The binder covered a largely helical, arginine-rich surface of small ribosomal subunit protein uS15 from Tropheryma whipplei, along with neighbouring hydrophobic side chains and the protein's C-terminal tail. All structures and changes in binding described here were computed rather than measured.

Target sequence: MARKLDMDKGAIISEYGLSKGDTGSPEVQIALLTARIARLTQHLKEHSFDHHSRRGLMLMVGRRRRLLSYLHGVDVSRYRAILSNLGLRR

Starting binder: MSIFDILEIIAEILMALMDRLSEEIEELAKEGAGDEEREKLEEIRGKVSTLWNIVINILVDNPGDDDD

Predicted structure:
Amino acid sequence: MARKLDMDKGAIISEYGLSKGDTGSPEVQIALLTARIARLTQHLKEHSFDHHSRRGLMLMVGRRRRLLSYLHGVDVSRYRAILSNLGLRR
Amino acid sequence: MSIFDILEIIAEILMALMDRLSEEIEELAKEGAGDEEREKLEEIRGKVSTLWNIVINILVDNPGDDDD
């Protein structure tokens, strides 16, 4: 719940990128997915019959988990940092 | 295979089941028959949807392995 407020794509890239203009690092991708998951989760509370959004949510949750798993395997310090910065804690 | 990997599989299966139930419900509605059967399938689909919501919320709330 102590997650950073939802930000637009440009702000996320600037805040979580490893360098200026970083659009592809695991941290940026995880941050973007986290914002999208939060928005889609709220959307589905209001529009529970939106089957396309259900599929999208499942895909994003899976992708974020695999990126976190990848980051955990290659650099545990970066893994712990992004979890803390986004309030994900696990 | 982690517990969360299993939960992802379960979510996929529940999604597929909802799709299959929706197809059957629609087919019965088109034939204009089986009002009792259609109502039963709709009830089952509602329960499957509830299960899917439970599983997805667990996955959303547990994004990484606990390795602290």

The binder met this surface with two helices and a terminal loop. Its first helix placed M15 among target H51, R54, R55 and M58, and its second laid W52 and I56 against target M58. The loop extended to target H72, Y79 and R90.

## Mutant 1

M15->L/N62->Y was predicted to boost binding and became the current lead. On the first helix, leucine kept methionine's packing partners. In the loop, asparagine's hydrogen bond to target R90 gave way to a tyrosine that packed against and hydrogen-bonded to target R89, with a backbone hydrogen bond to R65. Aromatic rings suit arginine's flat guanidinium group, although neither swap was tested alone.

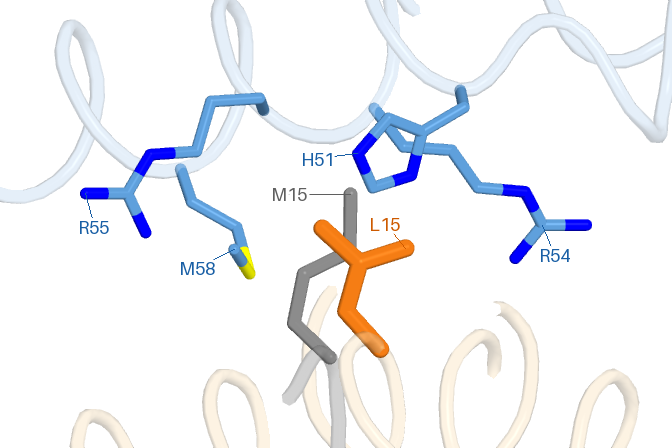
M15->L beside target H51, R54, R55 and M58, with the old side chain gray, the new one orange and target residues blue. Each close-up shows one of several predicted models, with close polar atoms joined by dashes; a bond that most other predictions lack is treated as absent in the text.

## Mutant 2

S22->D/G64->T/D66->E ranked higher and was carried forward. Loop residue G64 had bonded to the backbone of target R89; threonine instead rested against target L68, Y79 and R90 and hydrogen-bonded to Y79. D66 had lacked a stable partner, whereas the longer glutamate reached target S69, H72 and Y79. Helical D22 only grazed target H51, so better loop anchoring seemed the likelier explanation.

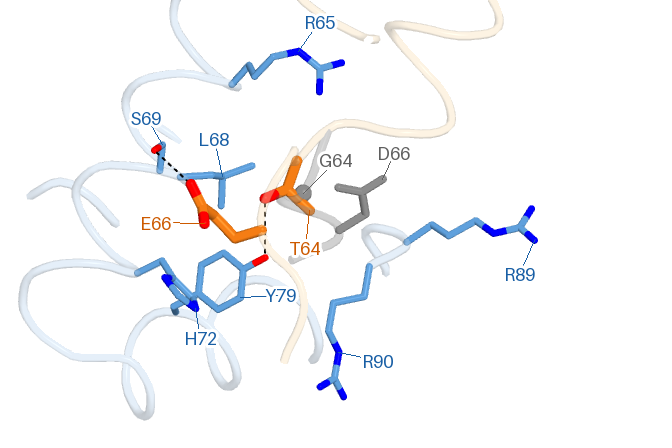
G64->T and D66->E with target L68, S69, H72, Y79 and R90.

## Mutant 3

W52->M/Y62->D/P63->D severely underperformed in silico. No reliable pose emerged, leaving the new contacts unknown. The swaps removed side chains that had covered target R54 and M58 from the second helix, and L88 and R89 from the loop. Added negative charge apparently could not replace that packing.

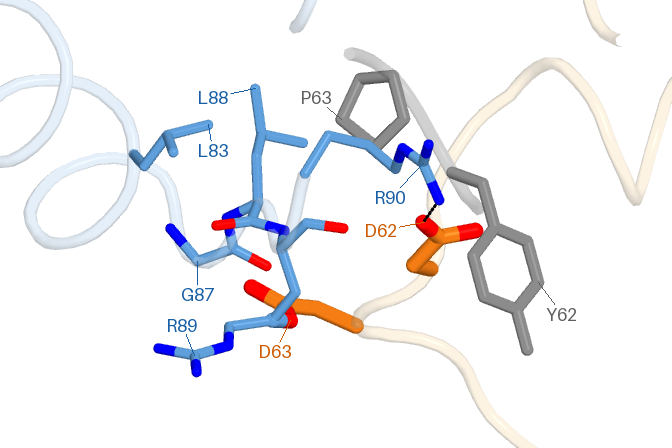
P63->D and Y62->D near target L88, R89 and R90, with the earlier binder superimposed on the new pose.

## Mutant 4

D19->S/L59->T/D68->K left the ranking essentially unchanged and was not kept. Serine lost the hydrogen bond to target H51, though binder D22 gained one. Threonine preserved the backbone bond to target R65, while the terminal lysine gave up a salt bridge to target R80, suggesting that this bridge was dispensable.

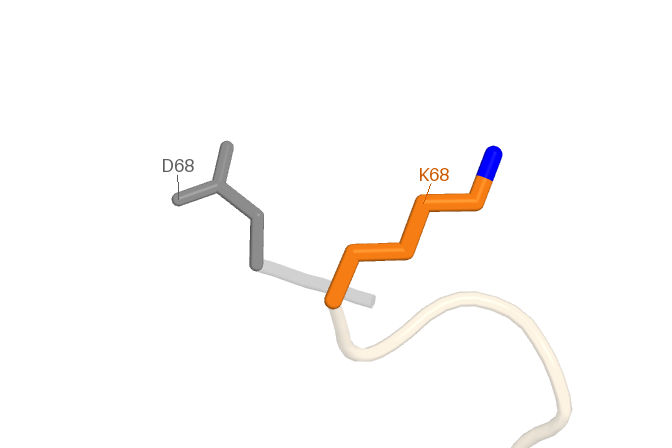
D68->K, with the earlier binder superimposed on the new pose.

## Mutant 5

E12->Y/P63->V ranked lower than the current lead. Tyrosine lay against target M58, as glutamate had. Valine exchanged proline's packing on target L88 and R89 for contact with L68 and a backbone bond to R89, and binder Y62 lost its packing. Proline's rigidity may have helped organize the loop.

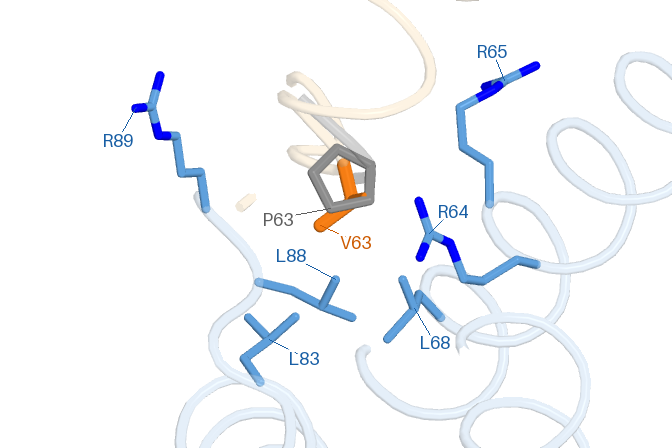
P63->V among target L68, L88 and R89.

## Mutant 6

R45->D/D68->W was predicted to diminish binding. Aspartate removed a positive charge on the second helix near target R54 but found no lasting partner. Tryptophan forfeited the target R80 salt bridge, and binder E8 lost its bridges to target R65 and R66. Any relief of repulsion was apparently outweighed.

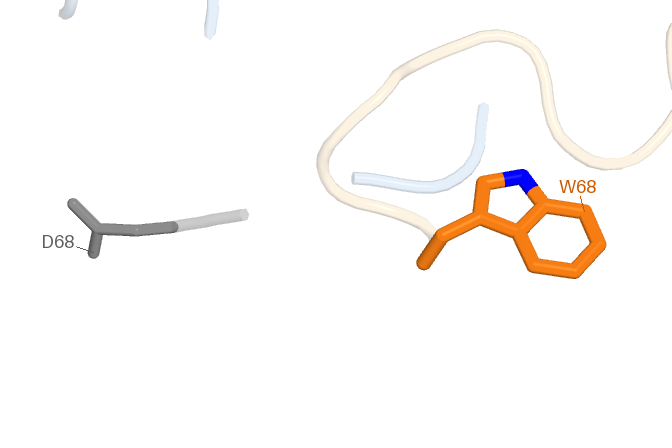
D68->W, with the earlier binder overlaid on the new pose.

## Mutant 7

M18->W/I56->V/D61->Y ranked about level with the current lead, which stayed. Position 18 moved from packing against target R54 to packing and hydrogen bonding with H51. The smaller valine kept target L57 but lost M58, and position 61 remained marginal. Gains and losses may have cancelled.

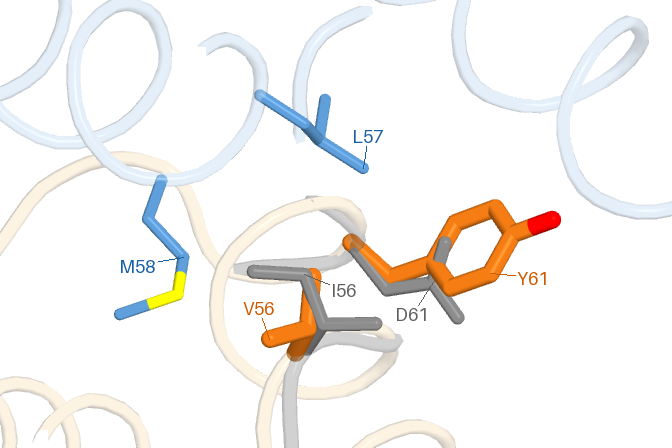
I56->V and D61->Y, shown with target L57 and M58.

## Mutant 8

V60->N/P63->L ranked far lower. On the second helix, asparagine still hydrogen-bonded to target R64 but lost valine's hydrophobic contact with I37. Leucine touched target L68 and L88 in place of proline's L88 and R89. Polarity at a hydrophobic site, a looser loop, or both could have been responsible.

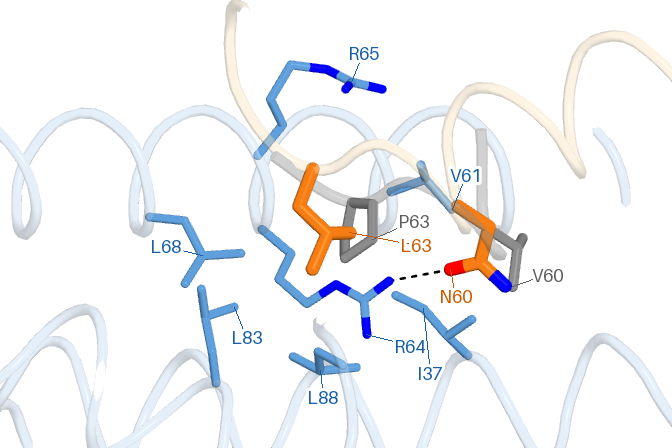
P63->L and V60->N with target I37, R64, L68 and L88.

## Mutant 9

With D67->Q/D68->W, predicted binding hardly changed, and the swaps were dropped. The binder's tip lost its backbone bond to target H72 and its salt bridge to R80. Tolerance of D68->W here cast suspicion on R45->D in mutant 6, without isolating it.

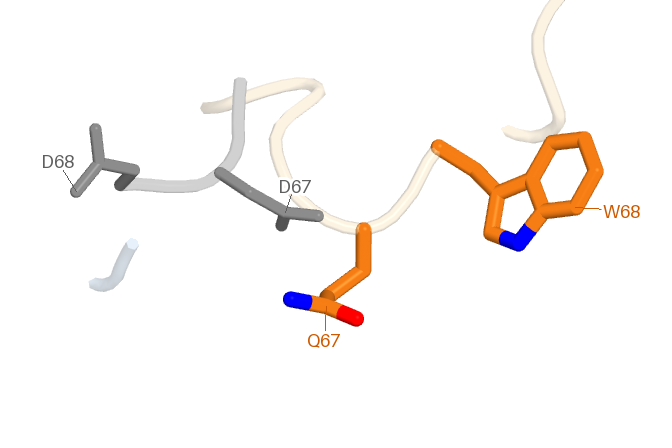
D68->W and D67->Q, with the earlier binder overlaid on the new pose.

## Mutant 10

S49->D/N57->K/Y62->N performed comparably in silico and was not adopted. Aspartate turned a second-helix hydrogen bond to target R54 into a salt bridge, while position 57 stayed unengaged. Asparagine kept the backbone bond to target R65 but lost R89, a cost the new bridge may have offset.

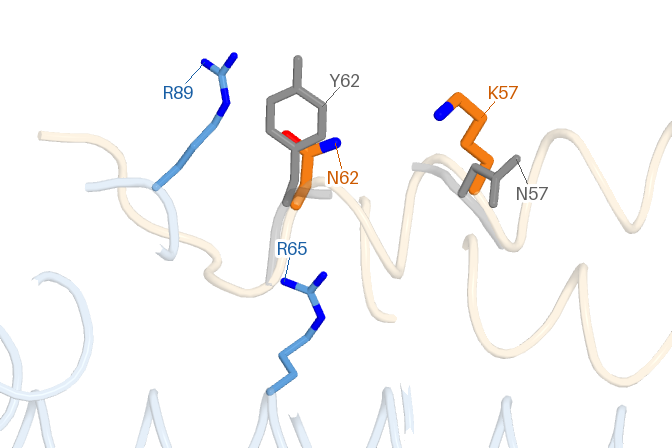
Y62->N and N57->K, shown with target R65 and R89.

## Mutant 11

L59->Y/T64->L was predicted to diminish binding sharply. Tyrosine met target V61 but lost the backbone bond to R65. Leucine, lacking threonine's hydroxyl, left target Y79 and R90 to lie against R65, L68 and S69. The pose shifted and binder E8 lost its salt bridges, suggesting that the added bulk fitted poorly.

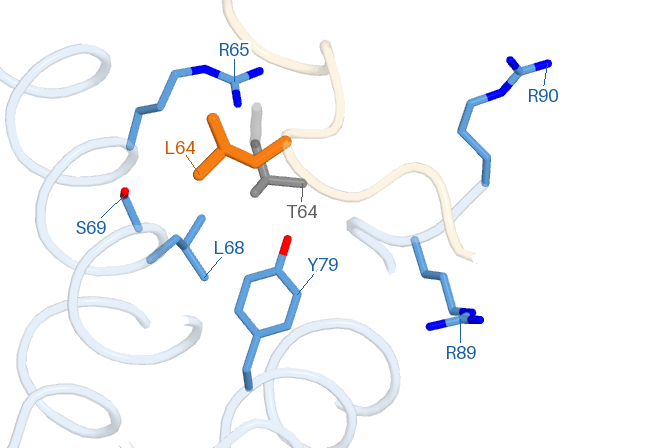
T64->L among target R65, L68, S69 and Y79.

## Mutant 12

Y62->N/T64->G underperformed in silico by a wide margin. Asparagine still engaged target R89, but glycine merely brushed target L68 and Y79, where threonine had packed. Because Y62->N had been tolerated in mutant 10, the missing threonine side chain was the more plausible cause.

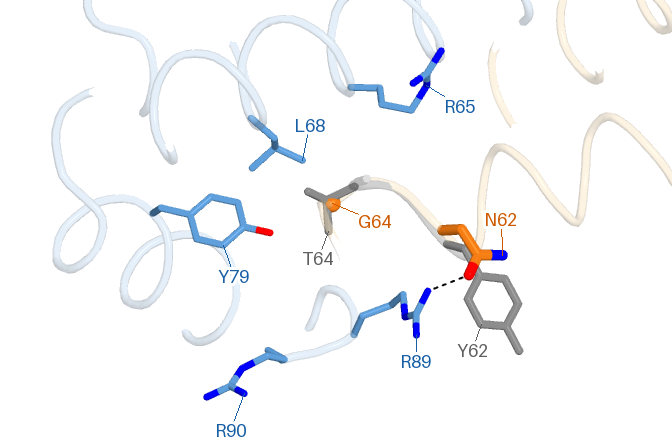
T64->G and Y62->N with target L68, Y79 and R89.

## Mutant 13

L15->Q/I56->M made little difference to the ranking and was set aside. Glutamine replaced leucine's packing against target H51 and R54 with hydrogen bonds, while still touching R55 and M58. Methionine kept target L57 and M58 and added V61. Both helical sites appeared to accept flexible substitutes.

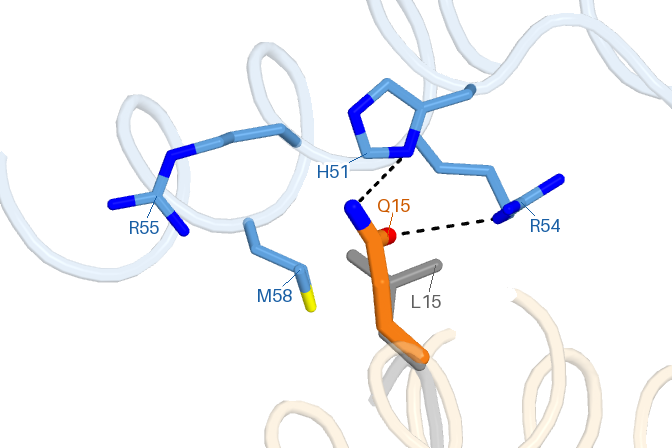
L15->Q beside target H51, R54, R55 and M58.

## Mutant 14

T64->G/E66->D ranked lower. Glycine fell back on a backbone bond to target R89, and the shorter aspartate held target H72 without reaching S69 or Y79. This undid the loop swaps of mutant 2 while retaining binder D22, supporting the value of the pair.

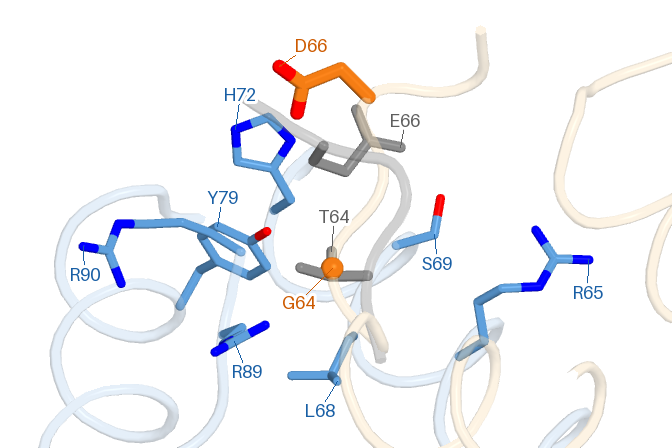
T64->G and E66->D with target S69, H72, Y79 and R89.

## Mutant 15

D19->K/D67->N slightly outperformed the current lead in silico and replaced it. Lysine leaned on target H51 where aspartate had hydrogen-bonded; binder D22 now supplied that bond, and binder M18 added packing. N67 lost the backbone bond to target H72. Similar gains at target H51 had appeared in lower-ranked mutants, so the contacts did not clearly explain the small advantage.

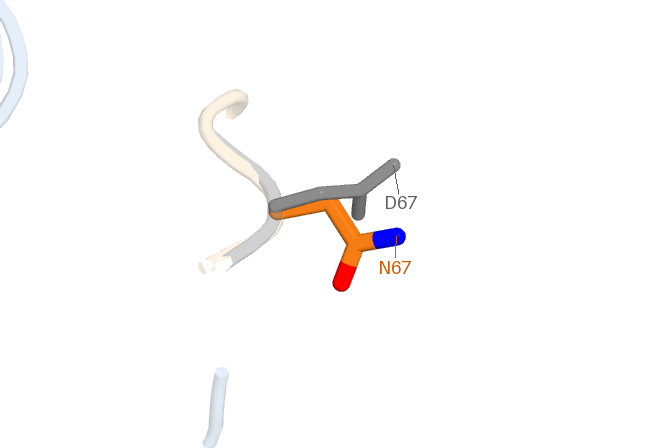
D67->N in close-up.

## Mutant 16

E12->Q/Y62->D/E66->D was predicted to diminish binding. Neutral glutamine stayed against target M58 but lost the salt bridge to R55. In the loop, D62 let go of target R89 despite its complementary charge, and D66 again fell short of target S69 and Y79. Any of these losses could have contributed.

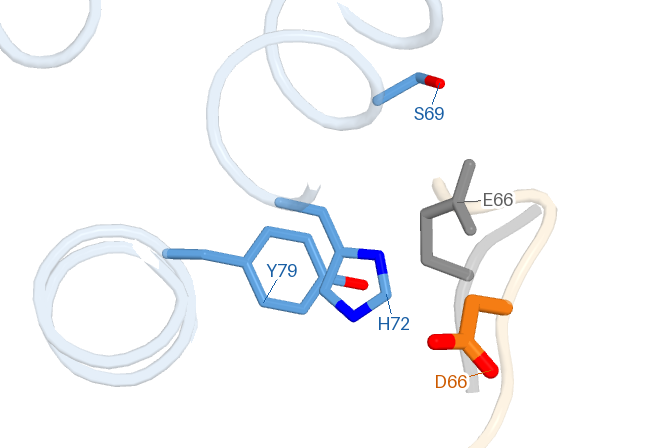
E66->D with target S69, H72 and Y79.

## The resulting design

The best design combined M15->L/D19->K/S22->D/N62->Y/G64->T/D66->E/D67->N. It ranked far higher than the starting binder, and its interface was predicted with confidence.

Final sequence: MSIFDILEIIAEILLALMKRLDEEIEELAKEGAGDEEREKLEEIRGKVSTLWNIVINILVDYPTDEND

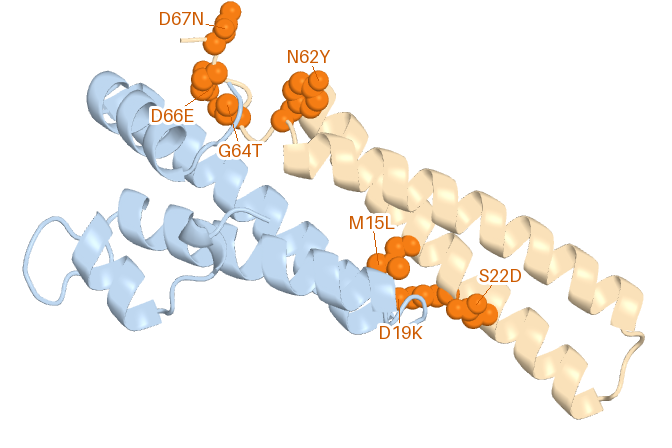
The final complex, with the target pale blue, the binder pale orange and side chains that differ from the start as orange spheres.

On the binder's helices, the predictions favored hydrophobic cover for target I37, R54, L57 and M58, supplied by L15, W52, I56 and V60, although positions 15 and 56 tolerated alternatives. Acidic binder residues E8 and E12 paired with target arginines. In the binder's loop, the preferred combination was an aromatic at 62 and proline at 63 against the target's tail, a small hydroxyl-bearing threonine at 64, and a glutamate at 66 long enough to reach target S69 and Y79. Binder positions 67 and 68 seemed permissive.

Swaps were always tested in groups, but the predictions disfavored those that shrank or enlarged binder T64, replaced P63, shortened E66, made V60 polar or put aspartate at 62. Even on this basic surface, shape and reach appeared to matter more than extra negative charge.